Biochemist: The target is a PadR family transcriptional regulator from Actinomycetes: MTTPTQAVLRVLLDGPEREHYGLELGTQAGLPSGTLYPILARLEQAGWVESRWEDPETHVHEGRPRRRYYRITPDGAEQSRAAIARAQRRRPVPGRLLRPGPVTGGGS

The starting nanobody, numbered sequentially, is: QVQLVESGGGLVQAGGSLRLSCAASGFNLEDYLIYWYRQAPGKEREWVAAIIGATGDTEYADSVKGRFTISRDNAKNTVYLQMNSLKPEDTAVYYCYVEDEDKYWGQGTQVTVSA

Co-folded model of the target and the binder:
């Protein structure tokens, strides 16, 4: 999980019942739109985020484009909490077992 | 350099059609929400349509729904506005806009619909 993706998920997790539109999310996560929208698209493909256009019955937004709203799903909330916790608890020991050195000339 | 360049405007009779293009350089439209706006003389800028670059999802203003179609070709880094059944009320300068903190606008293309 990338640092930008964590930033988006933390914003969504702070208010999992709230819907957010893109520029609002970008501002809160500290991300430019060109980074934000691809993250949201991938999270939606994974089922962690859902989105919708504003309801057509809403007239209070007359004179502006209809917004695309995003919200974390219940599965996304569970999965993202687990993934963030896992990223934070990495161990500093690089290898679990002593490896025999890679075969000669096979440095990898 | 980030640039948005509109083209395809012109003079057309009512009932006619035009296709506008918005070509981008310096960034990838696939990564953004892209809008068409228009501004008629003496009026405020009006939102027309939007598309999500990554998914192709669209939305339209009620005044153009059923007549206009926004689309994109990510391989050409270009967004289109197909305008059918044009009315004199559609006369305006049409701008593409990328939703970003810096609010990238094209320079616009004139559409004039004669009665």
């Amino acid at each position: 999980m990338t640092t930008p993706t964590q930033a988006v998920l933390r914003v969504l997790l702070d208010g999992p019942e709230r819907e957010h539109y893109g520029l609002e999310l970008g501002t809160q996560a500290g991300l430019p739109s060109g980074t934000l929208y691809p993250i949201l698209a991938r999270l939606e493909q994974a089922g962690w985020v859902e989105s919708r256009w504003e309801d057509p019955e809403t007239h209070v937004h007359e004179g502006r484009p209809r917004r695309r709203y995003y919200r974390i799903t219940p599965d996304g909330a569970e999965q993202s909490r687990a993934a963030i916790a896992r990223a934070q608890r990495r161990r500093p020991v690089p290898g679990r077992l002593l490896r025999p050195g890679p075969v000669t000339g096979g440095g990898s | 350099q980030v640039q948005l360049v509109e083209s395809g405007g012109g003079l057309v009779q009512a009932g006619g059609s035009l296709r506008l293009s918005c070509a981008a350089s310096g960034f990838n439209l696939e990564d953004y929400l892209i809008y068409w706006y228009r501004q008629a003389p003496g009026k405020e800028r009006e939102w027309v349509a939007a598309i999500i670059g990554a998914t192709g999802d669209t939305e339209y203003a009620d005044s153009v729904k059923g007549r206009f179609t926004i689309s994109r070709d990510n391989a050409k880094n270009t967004v289109y506005l197909q305008m059918n059944s044009l009315k004199p009320e559609d006369t305006a300068v049409y701008y593409c806009y990328v939703e970003d903190e810096d609010k990238y606008w094209g320079q616009g293309t004139q559409v004039t619909v004669s009665a």

Structural biologist: All structures and binding outcomes here are computational predictions, and none has been measured.

Biochemist: What happens with leucine 33 to lysine and isoleucine 52 to arginine in the nanobody?

Structural biologist: Leu33 in CDR1 rests on target Tyr37, and Ile52 in CDR2 on target Trp53 and Arg68. Predicted binding is far weaker, with no reliable pose. Positive charges probably suit this aromatic, arginine-bearing surface poorly.

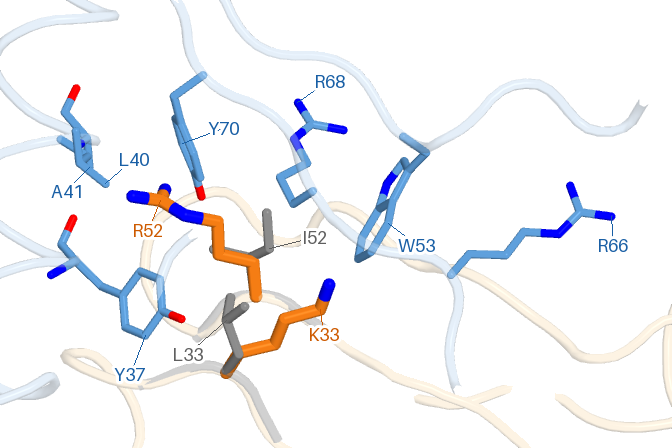
Leucine 33 to lysine and isoleucine 52 to arginine, overlaid on the earlier pose near target Tyr37, Trp53 and Arg68, with old side chains gray, new ones orange and target residues blue. Dashes in these pictures mark polar contacts in a single prediction; the text goes by what most predictions agree on, which may be fewer bonds.

Biochemist: And aspartate 57 to glutamate with glutamate 59 to leucine?

Structural biologist: These CDR2 acids form salt bridges to target Arg68 and Arg66 respectively, and Glu59 also touches target Trp53. The mutant badly underperforms in silico and finds no convincing placement. Leucine cannot pair with arginine, though either substitution could contribute.

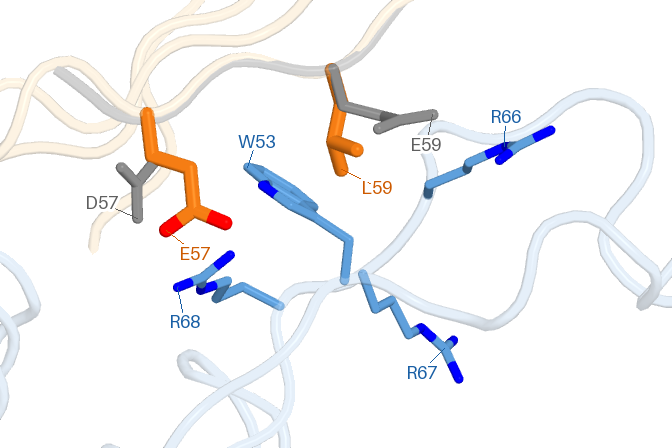
Aspartate 57 to glutamate and glutamate 59 to leucine, overlaid on the earlier pose near target Trp53, Arg66 and Arg68.

Biochemist: How about aspartate 31 to asparagine?

Structural biologist: Asp31 in CDR1 lies against target Gly34 and Pro38. The modelled interface improves, making this the best design so far. Asparagine keeps those contacts, so shedding a charge beside uncharged residues may be what helps.

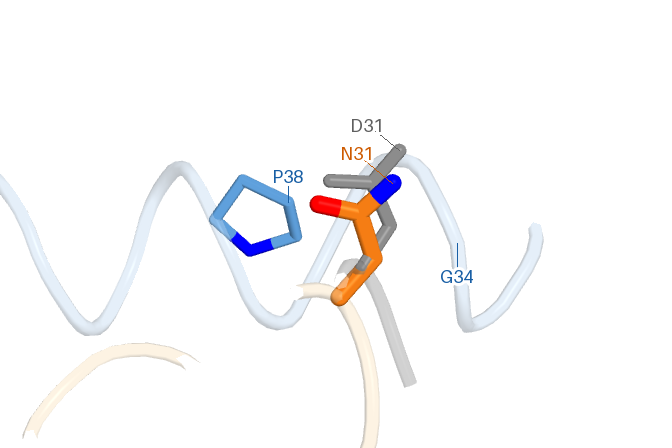
Aspartate 31 to asparagine beside target Gly34 and Pro38.

Biochemist: What does aspartate 57 to tryptophan do?

Structural biologist: Asp57 pairs with target Arg68. This mutant is expected to be a weaker binder than the best design so far. Tryptophan leans on Arg68 without a salt bridge, and nanobody Tyr35 loses target Trp53 and Arg66. New hydrogen bonds from CDR3 to target Ser33 apparently cannot compensate.

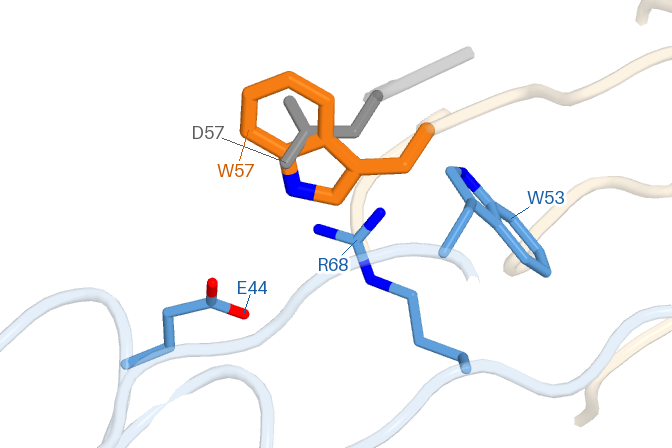
Aspartate 57 to tryptophan near target Glu44, Trp53 and Arg68.

Biochemist: Take tyrosine 32 to threonine with glutamate 99 to aspartate.

Structural biologist: Tyr32 covers target Ser33 and Gly34, while Glu99 in CDR3 touches target Leu23. The modelled interface deteriorates sharply, leaving the pose uncertain. Both replacements are shorter and may fail to reach their partners.

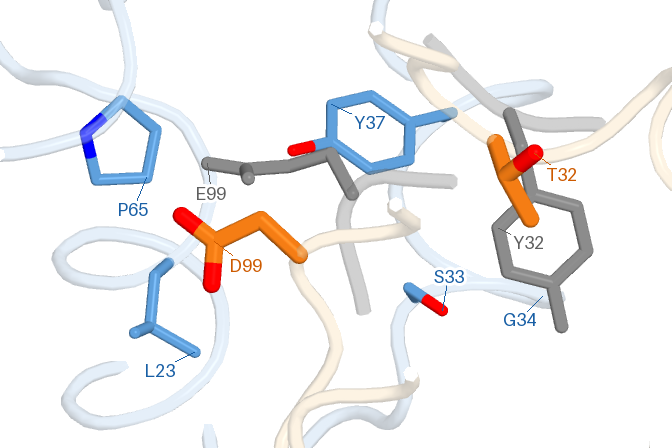
Tyrosine 32 to threonine and glutamate 99 to aspartate near target Leu23, Ser33 and Gly34.

Biochemist: And alanine 54 to valine with glutamate 101 to serine?

Structural biologist: Ala54 grazes target Ala41, and Glu101 touches target Leu23 and hydrogen-bonds to target Ser33. Predicted binding is stronger, so both substitutions carry forward. Valine settles against Ala41, serine only brushes Leu23, and nanobody Thr58 gains a backbone hydrogen bond to target Trp53. Fuller nonpolar packing is plausible, but the credit cannot be divided.

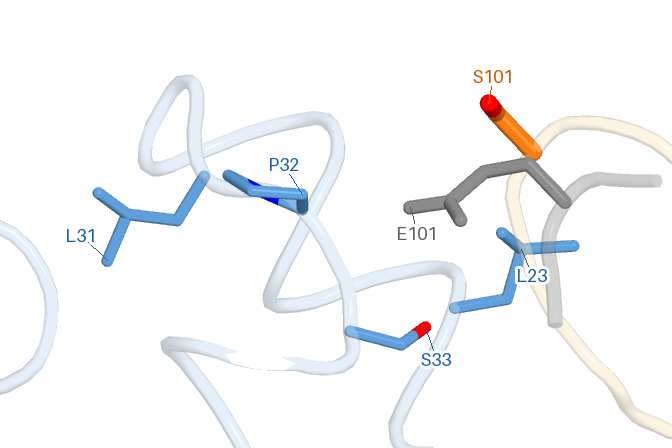
Glutamate 101 to serine near target Leu23 and Ser33.

Biochemist: What about aspartate 57 to glutamate with aspartate 100 to glutamine?

Structural biologist: Asp57 pairs with target Arg68, close to the like-charged target Glu44, and Asp100 hydrogen-bonds to target Ser33. The pair underperforms in silico. Glu57 keeps the salt bridge but loses the packing on Arg68, and Gln100 gives up the hydrogen bonds. Either loss could matter.

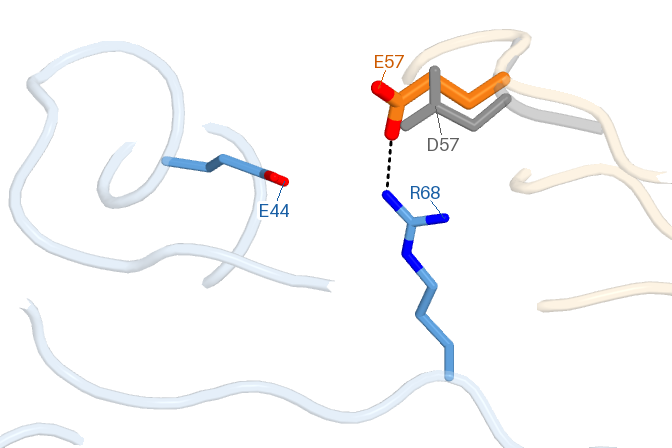
Aspartate 57 to glutamate near target Glu44 and Arg68.

Biochemist: Suppose we take valine 54 to alanine and aspartate 57 to phenylalanine.

Structural biologist: Val54 sits on target Ala41, and Asp57 bridges to target Arg68. Predicted binding is much weaker. Both new side chains merely skim the target, so CDR2 probably suffers from losing nonpolar packing and charge pairing together.

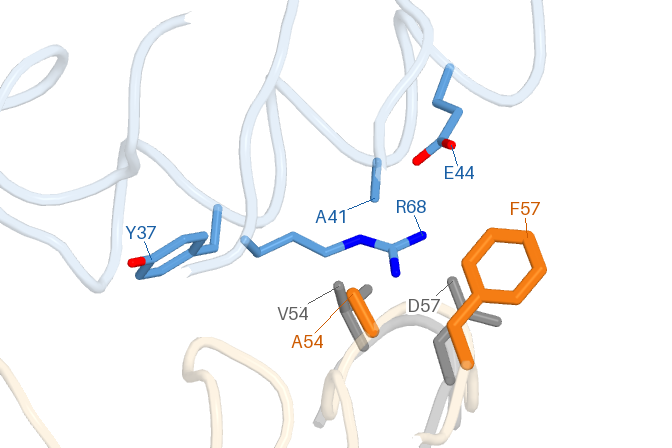
Valine 54 to alanine and aspartate 57 to phenylalanine near target Ala41, Glu44 and Arg68.

Biochemist: How does asparagine 31 to leucine with leucine 33 to asparagine fare?

Structural biologist: Asn31 meets target Gly34 and Pro38, and Leu33 now touches target Tyr37 and Trp53. The mutant is expected to be a far weaker binder, and no dependable pose emerges. A polar amide may be a poor substitute for leucine against those rings.

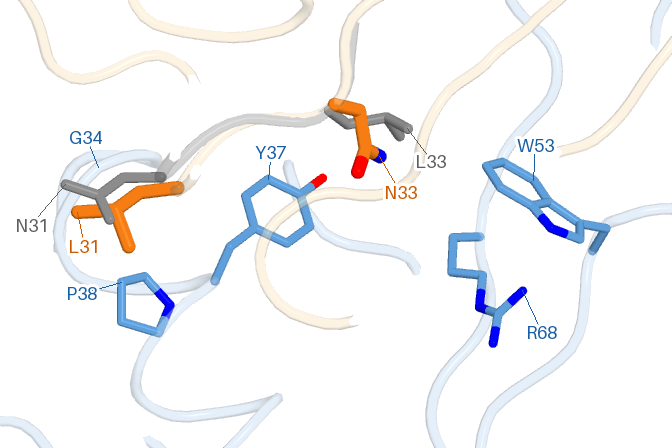
Asparagine 31 to leucine and leucine 33 to asparagine, overlaid on the earlier pose near target Gly34, Tyr37, Pro38 and Trp53.

Biochemist: And asparagine 31 to isoleucine with tyrosine 32 to leucine?

Structural biologist: Both old residues touch target Gly34, with Asn31 also on Pro38 and Tyr32 on Ser33. The modelled interface deteriorates greatly. Ile31 keeps its contacts, but Leu32 loses Gly34. A flat ring may fit better over glycine, although that substitution is not isolated.

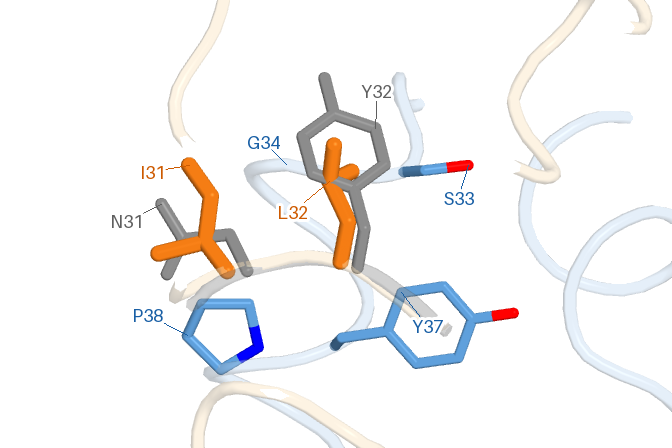
Asparagine 31 to isoleucine and tyrosine 32 to leucine near target Ser33, Gly34 and Pro38.

Biochemist: What of asparagine 28 to threonine?

Structural biologist: Asn28 in CDR1 has no lasting contact with the target. Predicted binding is essentially unchanged, and the substitution is not kept. Threonine makes no steady contact either.

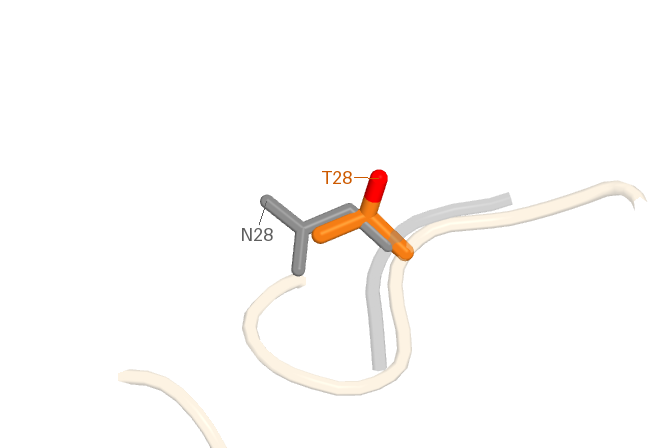
Asparagine 28 to threonine, with no target residue near enough to draw.

Biochemist: What about aspartate 57 to glutamate alone?

Structural biologist: Asp57 both rests against target Arg68 and pairs with its charge. Predicted binding is weaker. Glutamate retains the salt bridge but not the packing, suggesting that length matters here as well as charge.

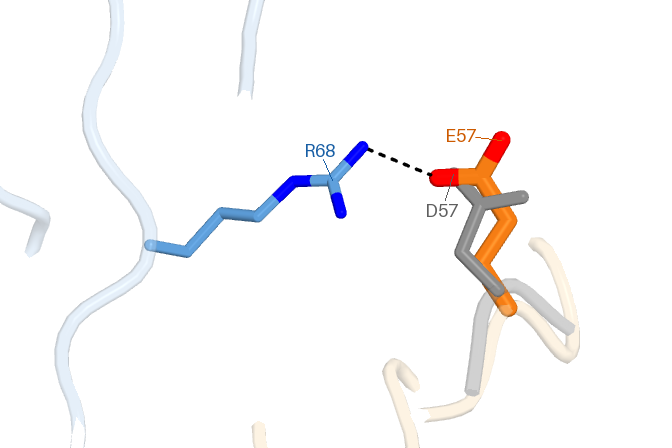
Aspartate 57 to glutamate beside target Arg68.

Biochemist: Consider leucine 33 to tyrosine with aspartate 57 to threonine.

Structural biologist: Leu33 contacts target Tyr37 and Trp53, and Asp57 engages target Arg68. This mutant underperforms severely in silico, without a trustworthy pose. Tyrosine may crowd the target's rings, and threonine cannot form the salt bridge.

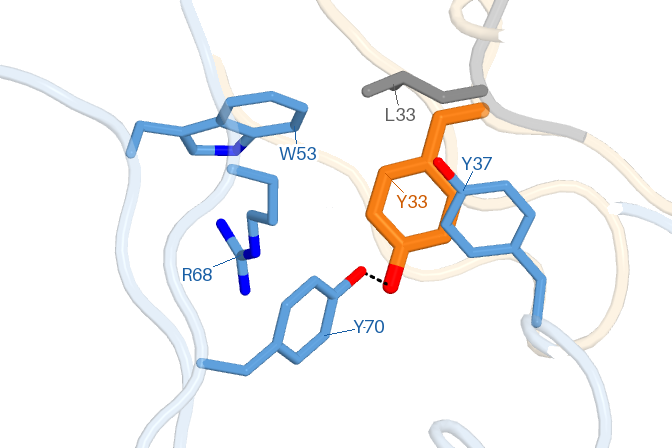
Leucine 33 to tyrosine near target Tyr37, Trp53 and Arg68.

Biochemist: And tyrosine 97 to lysine with aspartate 100 to glutamate?

Structural biologist: In CDR3, Tyr97 grazes target Pro65 and Asp100 hydrogen-bonds to target Ser33. The mutant outperforms in silico and becomes the best design so far. Lys97 has no steady partner, Glu100 still bonds to the Ser33 backbone, and nanobody Glu99 gains a hydrogen bond to target Tyr37. Other contacts disappear, including Leu33 with target Trp53, so the contacts do not clearly explain the gain.

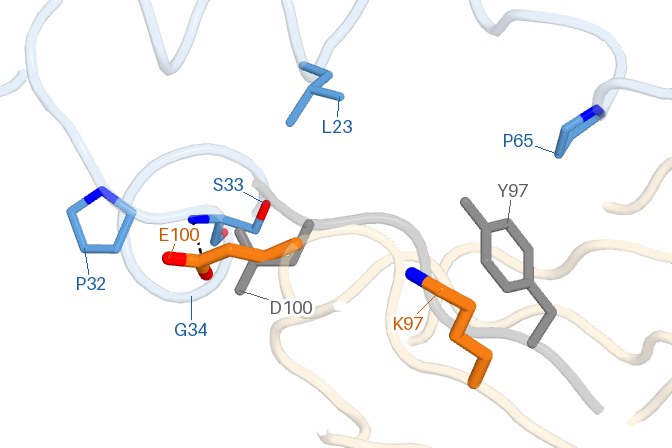
Tyrosine 97 to lysine and aspartate 100 to glutamate near target Ser33 and Pro65.

Biochemist: What happens with tyrosine 32 to serine and leucine 33 to aspartate?

Structural biologist: Tyr32 lies over target Ser33 and Gly34, and Leu33 against target Tyr37. Predicted binding is far weaker, and the placement is unresolved. Small polar side chains probably strip CDR1 of its packing surface.

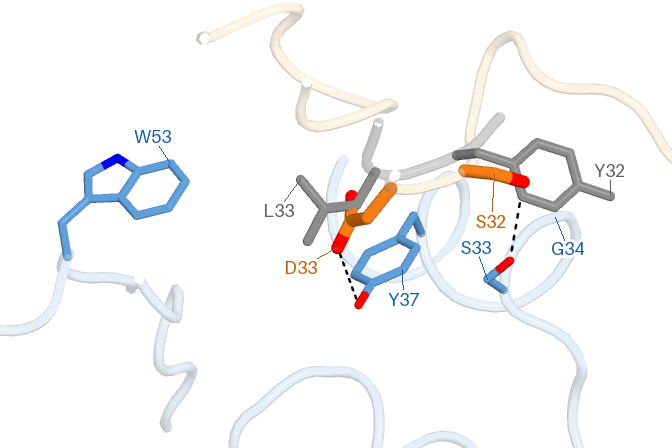
Tyrosine 32 to serine and leucine 33 to aspartate near target Ser33, Gly34 and Tyr37.

Biochemist: How about asparagine 31 to tryptophan with isoleucine 52 to glutamate?

Structural biologist: Asn31 touches target Gly34 and Pro38, and Ile52 touches target Trp53 and Arg68. The modelled interface deteriorates drastically, with no credible pose. Even beside arginine, an acid may not replace nonpolar contact with Trp53, though the bulk at 31 could also hurt.

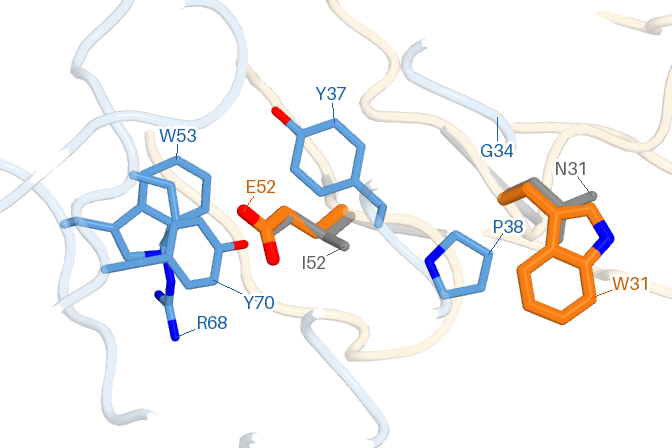
Asparagine 31 to tryptophan and isoleucine 52 to glutamate, overlaid on the earlier pose near target Pro38, Trp53 and Arg68.

Biochemist: And asparagine 31 to tyrosine?

Structural biologist: Asn31 rests on target Gly34 and Pro38. The mutant performs about equally in silico, so asparagine stays. Tyrosine makes the same contacts, suggesting room for a larger neutral residue but no reward for it.

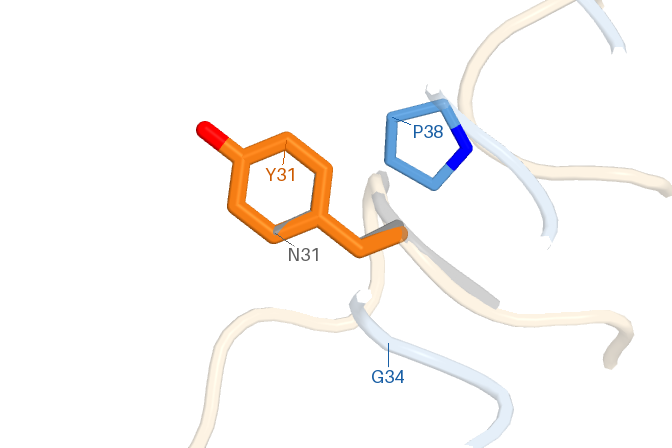
Asparagine 31 to tyrosine beside target Gly34 and Pro38.

Biochemist: What about asparagine 28 to threonine with glutamate 100 to aspartate?

Structural biologist: Asn28 has no steady partner, while Glu100 touches target Ser33 and hydrogen-bonds to its backbone. This is expected to be a stronger binder, and both substitutions are kept. Thr28 remains uninvolved, Asp100 touches Ser33 without that bond, and nanobody Tyr60 gains a backbone hydrogen bond to target Arg66. Threonine alone made no difference earlier, which hints at the aspartate, but the background has since changed.

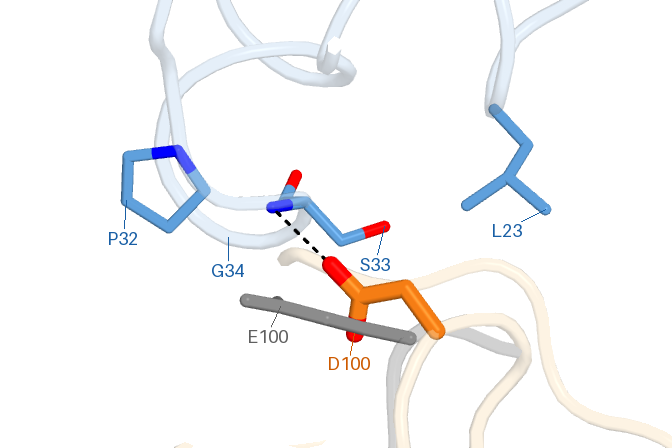
Glutamate 100 to aspartate near target Leu23, Ser33 and Gly34.

Biochemist: Which design is best overall?

Structural biologist: That one, with a confidently modelled interface and far stronger predicted binding than the start. It differs from the start by Thr28, Asn31, Val54, Lys97 and Ser101: QVQLVESGGGLVQAGGSLRLSCAASGFTLENYLIYWYRQAPGKEREWVAAIIGVTGDTEYADSVKGRFTISRDNAKNTVYLQMNSLKPEDTAVYYCKVEDSDKYWGQGTQVTVSA

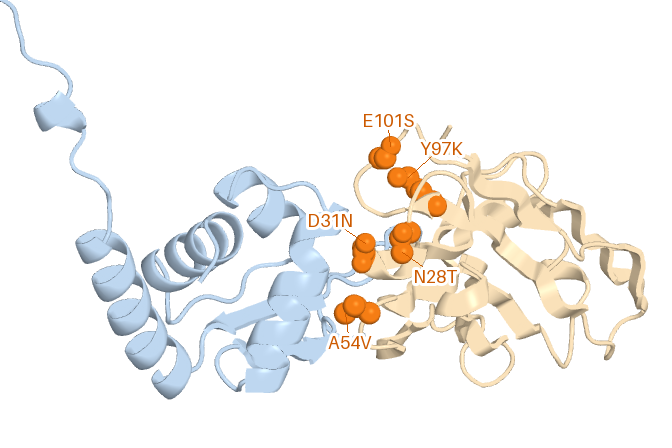
The final complex, with the target pale blue, the nanobody pale orange and side chains that differ from the start as orange spheres.

Biochemist: So what does this target want from a binder?

Structural biologist: The predictions favor a nonpolar center, with nanobody Leu33 on target Tyr37, Ile52 on target Trp53 and Val54 on target Ala41. They also favor Tyr32 over target Ser33 and Gly34, and a neutral residue such as asparagine at 31.

Acids meet the target's arginines: a short Asp57 for Arg68, and Glu59 and Asp62 for Arg66. Framework Tyr37 and Trp47 lie against the target loop around Pro65. In CDR3, Glu99 hydrogen-bonds to target Tyr37 and Asp100 touches target Ser33.

The predictions disfavor lengthening or neutralizing Asp57. They also argue against shrinking Tyr32, putting polar or bulky residues at 33, or charging 52, though that evidence comes only from paired substitutions.